Tuning a nanobody against a bacterial glutaredoxin-like protein

A methionine on a target loop is the most distinctive residue of this site, with a valine, a tryptophan and a phenylalanine of the starting nanobody gathered around it. The target is a bacterial glutaredoxin-like protein of the TM0996/MTH895 family. Nothing here is measured: all structures and binding outcomes are computational predictions.

Target sequence: MEIKVLGTGCNNCKKTKAVVADAIKELGLDVAVTEVQDIPSIMAYGVMSTPAIVIDEKVVSTGRVPAKSQVIQMIRQAS

Starting nanobody: QVQLVESGGGLVQPGGSLRLSCAASGFTIRDYLTIWVRQAPGKGPEWIAYIYRGEIYYRDDSTKGRFTISRDNAKNTLYLQMTSLKPEDTALYYCARDQSEDEMRFYRGPGTQVTVSS

Predicted starting complex, target first:
């Protein structure tokens, strides 16, 4: 499983990375979170807004900081 | 005040061509990420092509080389040349620019409807 946070480093991007890290810890997973910050690489995922979350190359969230419970659900659905 | 106004849409038969225009005011089009986006009924927005720092980018699987983005800096206008149109291309087409480099959010225009039907 590979998890990425797409964003240019804004405050909401940092919050989203923290929420994703908390969700991974609660699930007891050993998964690294990769940040993607350059505009062309972000756009290649087909997104129109940031922050975004990508799990196994699929976009699961865009344009908001999700709740930890929502991230947990996204990870479980990708498993 | 930032404004983007699209024109050139309409009803066209499959295989036809259209050229969309996006007239920008309140900013210099060359200085911003500018993008064409479409939204089909019941679907989310899908970006098509953008110009960023003088480079042109296309979404690989949305138009398969049928659409061409360009701009005329003297007219402050962005263009989308569409060819070999298919019914699947039916959508509201709008242009947008980024709000800032720190955050990916867009000012958009009201759009121009493209309908591809026999």
């Amino acid at each position: 499983m590979e998890i990425k946070v797409l964003g240019t480093g804004c405050n909401n991007c940092k919050k989203t990375k923290a929420v994703v890290a908390d969700a991974i810890k609660e699930l007891g997973l050993d998964v690294a979170v990769t940040e993607v910050q350059d505009i062309p690489s972000i756009m290649a995922y087909g997104v129109m807004s940031t922050p975004a979350i990508v799990i196994d190359e699929k976009v699961v969230s865009t344009g908001r900081v999700p709740a930890k419970s929502q991230v947990i659900q996204m990870i479980r659905q990708a498993s | 005040q930032v404004q983007l106004v699209e024109s050139g849409g309409g009803l066209v038969q499959p295989g036809g061509s259209l050229r969309l225009s996006c007239a920008a005011s309140g900013f210099t089009i060359r200085d911003y990420l500018t993008i064409w986006v479409r939204q089909a009924p019941g679907k989310g927005p899908e970006w098509i092509a953008y110009i960023y720092r003088g480079e042109i980018y296309y979404r690989d699987d949305s138009t398969k080389g049928r659409f061409t983005i360009s701009r005329d800096n003297a007219k402050n206008t962005l263009y989308l040349q569409m060819t070999s149109l298919k019914p699947e291309d039916t959508a509201l087409y709008y242009c947008a620019r980024d709000q800032s480099e720190d955050e990916m959010r867009f000012y958009r225009g009201p759009g121009t409807q493209v309908t591809v039907s026999s």

That methionine is target M48, and its binder partners are V37, W47 and F106 (numbered sequentially, not by an antibody scheme). Every mutation below is in the binder and is judged against the parent, meaning the best design so far.

Y50R replaces a CDR2 tyrosine that rests against target M43. It leaves the predicted hold far looser than the parent's. No reliable pose emerges, so I can only infer that a charged side chain suits this greasy spot poorly.

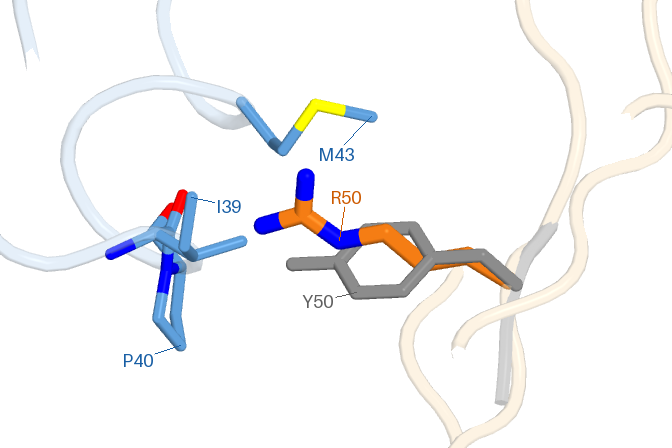
Y50R is overlaid on the parent's pose near target I39, P40 and M43, with the old side chain gray, the new one orange and target residues blue. Throughout, dashed lines are the polar contacts of just the one model drawn; the text counts only contacts that most of the models share.

D102Q+F106Y changes CDR3, where the D102 backbone hydrogen-bonds to target T8 and F106 touches target M48. This variant is predicted to bind more strongly and becomes the parent. Q102 keeps the backbone bond, Y106 adds a hydrogen bond to the M48 backbone, and binder E101 now meets target I39. The new hydroxyl may help, but neither mutation is tested alone.

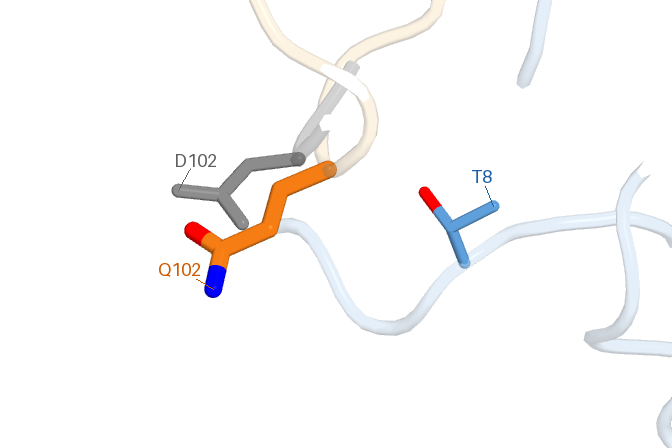
D102Q is shown with target T8.

Y50M+Y52L replaces two CDR2 rings, the first lying on target M43 and the second on target I39 and P40. With both mutations in place, the modelled binding is looser. Those contacts survive and M50 also reaches P40, so lost contacts do not explain it.

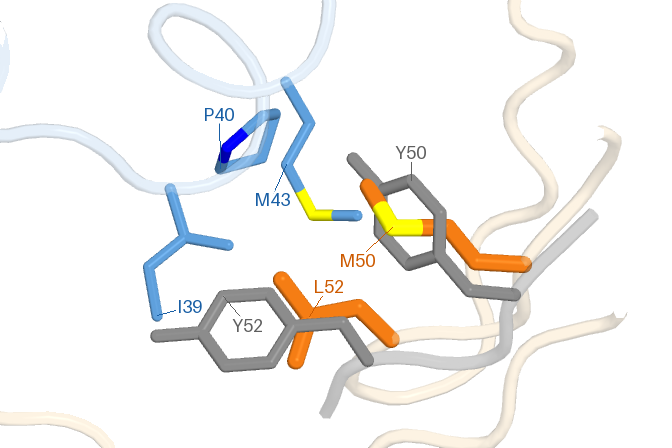
Y50M+Y52L is shown with target I39, P40 and M43.

E101R+Y106V alters E101, which touches target I39 and bonds through its backbone to T8, and Y106, the partner of target M48. This variant is the weaker predicted binder. R101 only grazes T8 and V106 hardly reaches M48, so either loss could be responsible.

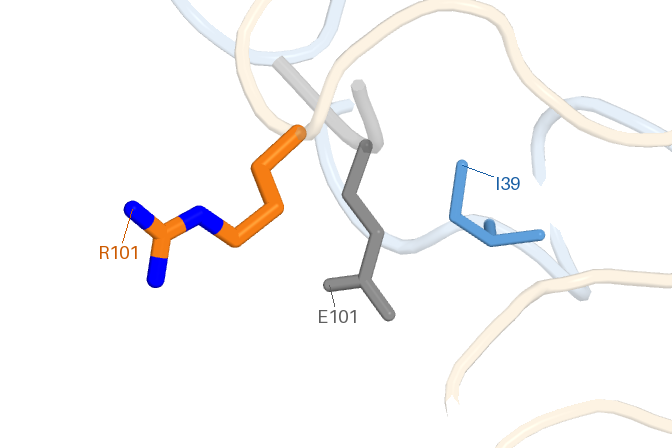
E101R is shown with target I39.

Y52L alone changes the ring over target I39 and P40. It leaves the predicted hold about as it was, and the parent stays. Leucine covers both residues, suggesting that hydrophobic bulk is enough here and that Y50M was the costly half of the earlier pair.

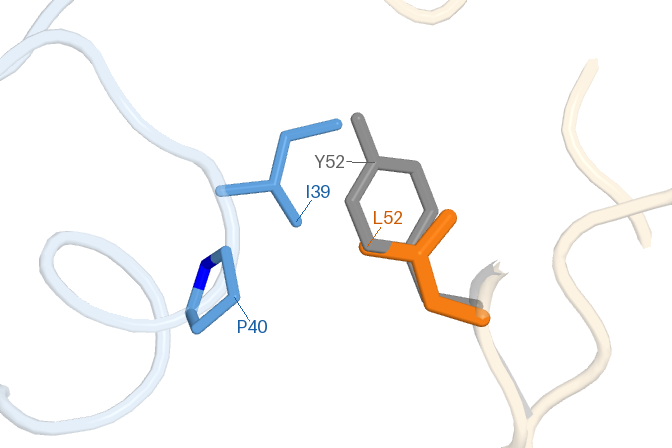
Y52L is shown with target I39 and P40.

Y106I replaces the tyrosine that leans on target M48 and bonds to its backbone. The variant seems, by prediction, to bind less strongly than the parent. Isoleucine scarcely touches M48, as with valine, and binder E101 and M104 shed some contacts. A branched aliphatic chain probably lacks the ring's reach and flat face.

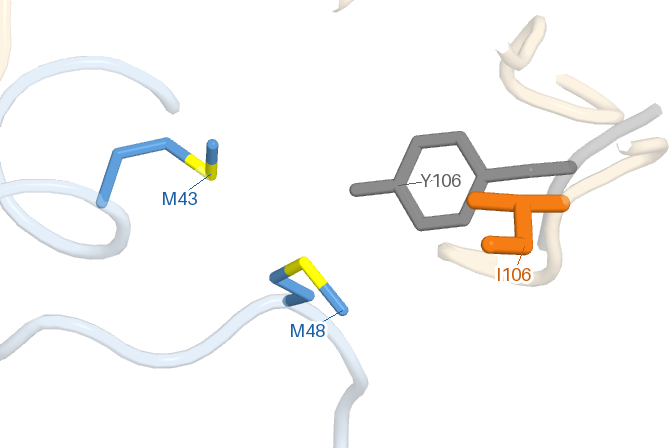
Y106I is shown with target M43 and M48.

Q102D+M104L changes Q102, whose backbone bonds to target T8, and M104, which spreads over target T8, I42, M43, M48 and T50. Once both are made, the nanobody is expected to bind more loosely. D102 keeps its bond and touches target C10, while L104 shifts to S49 and T50, bonding to the latter through its backbone. Binder E101 loses I39. Reduced hydrophobic coverage may contribute, though the mutations cannot be separated.

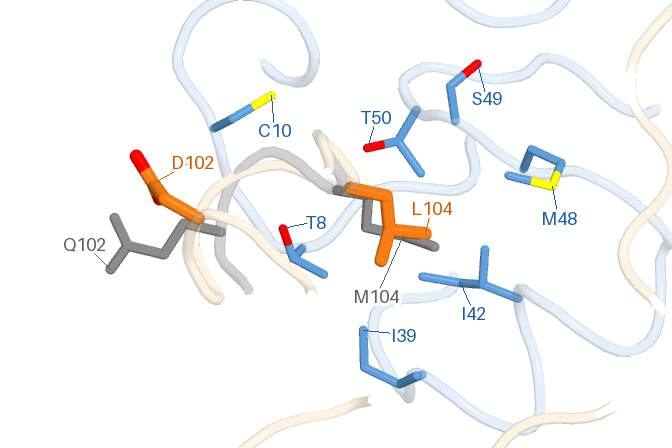
Q102D+M104L is shown with target T8, C10, I39, I42, M48, S49 and T50.

Y50W enlarges the ring that sits on target M43. This is by far the weaker binder in the prediction. The pose changes and W50 meets target P40 instead, which suggests that an indole does not fit the original arrangement.

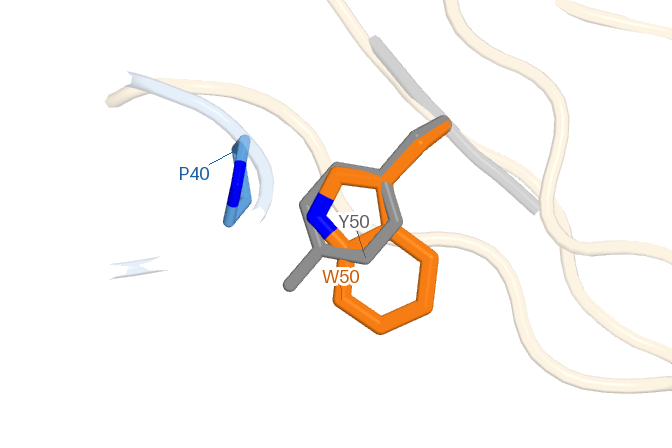
Y50W is shown with target P40, with the parent overlaid on the new pose.

D98L changes a CDR3 aspartate with no steady target contact. It makes the predicted hold tighter and is carried forward. L98 only brushes target I39, and binder M104 loses M48, so the contacts explain little. Removing a charge beside a hydrophobic patch is one plausible benefit.

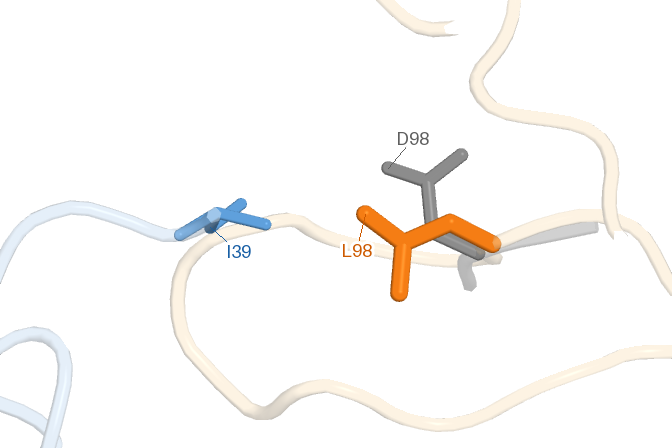
D98L is shown with target I39.

Y57F takes the hydroxyl off a CDR2 ring lying on target P40. The variant is modelled to bind about as strongly as the parent and is not kept. F57 still covers the proline, so the ring seems to do the work.

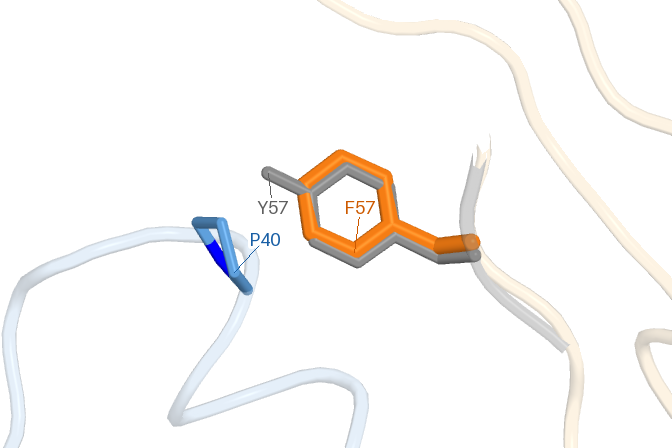
Y57F is shown with target P40.

M104V+Y106F shortens M104, now touching target T8, I39, I42, M43 and T50, and removes the hydroxyl that bonds to the target M48 backbone. With these mutations, predicted binding is tighter, and this becomes the parent. V104 lies against S49 and T50, and its backbone makes two hydrogen bonds to T50, one to the main chain. F106 covers M43 and M48, and the binder E103 backbone gains a bond to T8. Valine's preference for an extended backbone may encourage this pairing, though the credit belongs to both mutations together.

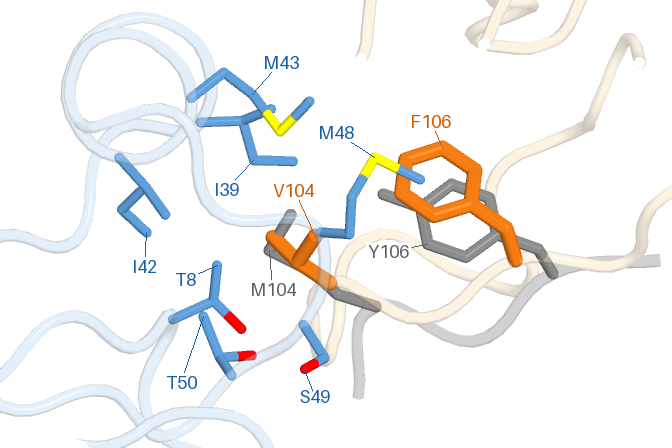
M104V+Y106F is shown with target T8, I39, I42, M43, M48, S49 and T50.

E103D+V104F changes the residues whose backbones bond to target T8 and T50, respectively. Compared with the parent, it is computed to be the weaker binder. F104 touches target I42, M43, M48, S49 and T50, but the backbone bonds from binder positions 102 to 104 vanish. Broader packing apparently does not make up for them.

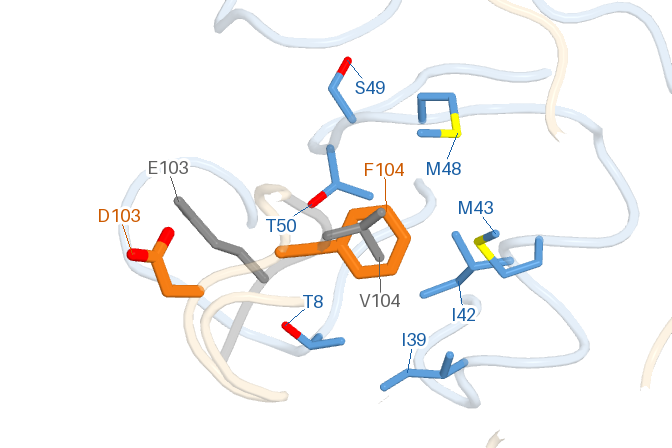
E103D+V104F is shown with target T8, I39, I42, M43, M48, S49 and T50.

L98F puts a ring where leucine grazes target I39. It leaves the modelled hold much looser. F98 makes fuller contact with I39, but binder E101 loses both I39 and its T8 bond, and binder F106 loses M43. The ring probably crowds its own loop.

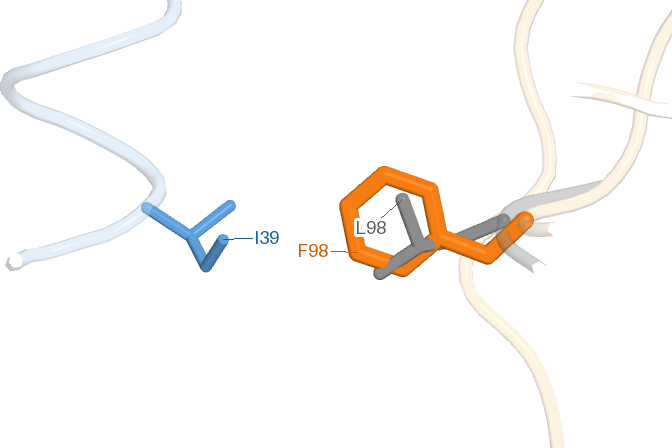
L98F is shown with target I39.

V104N replaces the valine that lies on target S49 and bonds to T50. This variant is predicted to bind far less strongly. N104 has no steady contact, binder E103 loses its T8 bond, and binder F106 leaves M43. Asparagine offers the same backbone groups, so the side chain likely determines whether they are seated.

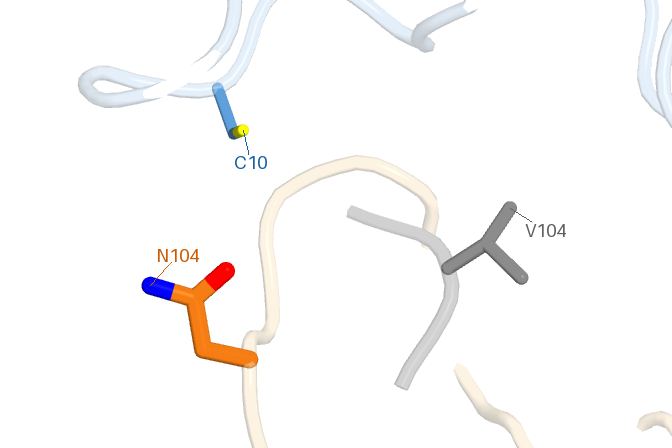
V104N is shown with target C10, with the parent overlaid on the new pose.

I35F+Y57M changes I35 in CDR1, which lightly touches target M43 and M48, and the ring on target P40. Once both are in, expected binding is far looser. There is no dependable pose to interpret. Crowding by F35 and loss of the ring at 57 are both possible causes.

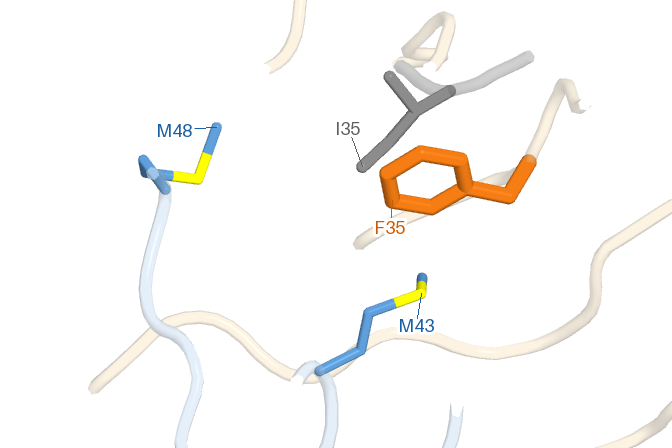
I35F is shown with target M43 and M48.

L33R changes a CDR1 leucine at the edge of target I39. It gives a much weaker predicted binder than the parent. R33 contacts I39, and binder I35 and V104 gain packing, but binder Y52 loses I39 and P40, and E101 loses its T8 bond. The long, charged side chain may displace its neighbours.

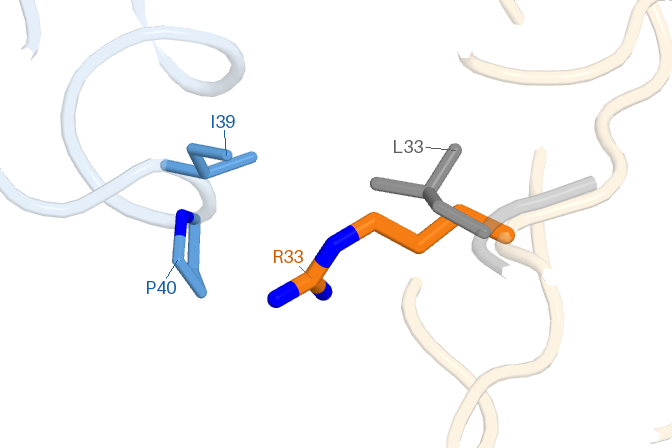
L33R is shown with target I39 and P40.

Y50F+V104M alters the tyrosine on target M43 and the valine on target S49 and T50. The pair loosens the predicted hold. F50 touches P40 and M43, and M104 covers I42, M43, M48 and T50, but the backbone bonds from binder positions 103 and 104 are gone. That resembles the V104F design, although the missing hydroxyl at 50 could also matter.

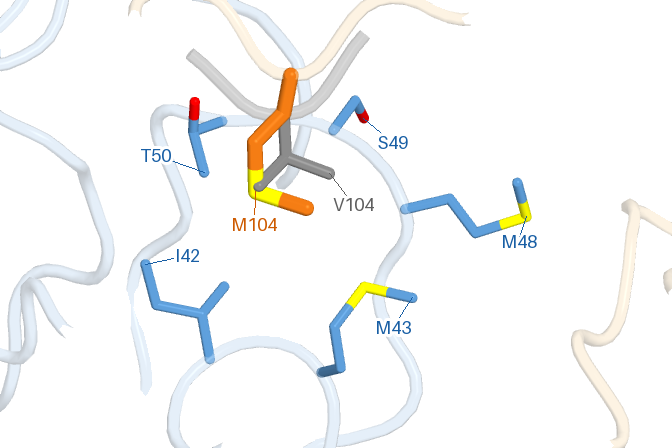
V104M is shown with target I42, M43, M48, S49 and T50.

The best design of the series is the start plus D98L+D102Q+M104V, with position 106 back at phenylalanine. It is predicted to bind far better than the start, with a confidently modelled interface.

Final nanobody: QVQLVESGGGLVQPGGSLRLSCAASGFTIRDYLTIWVRQAPGKGPEWIAYIYRGEIYYRDDSTKGRFTISRDNAKNTLYLQMTSLKPEDTALYYCARLQSEQEVRFYRGPGTQVTVSS

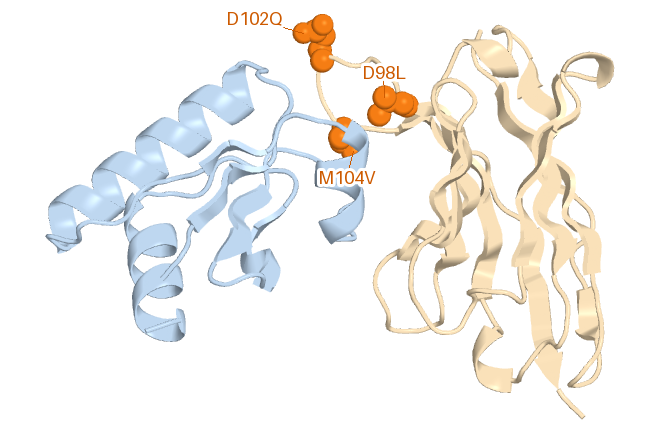
The final complex has the target in pale blue and the binder in pale orange, with side chains that differ from the start as orange spheres.

The predictions favor hydrophobic cover for target I39, P40, M43 and M48. Binder V37, P45 and W47 surround M48, with W47 also bonding to the M43 backbone, and an aromatic ring at 106 completes that cover. Tyrosine fares best at 50, while 52 accepts leucine and 57 accepts phenylalanine. In CDR3, they favor leucine at 98 and a compact, nonpolar valine at 104, in a loop whose backbone bonds to target T8 from E101, Q102 and E103, and to T50 from V104.

They disfavor arginine at 33 or 50, tryptophan at 50, phenylalanine at 98, asparagine at 104 and branched aliphatic residues at 106. Be wary of a larger side chain that gains contacts of its own while the loop loses its backbone hydrogen bonds.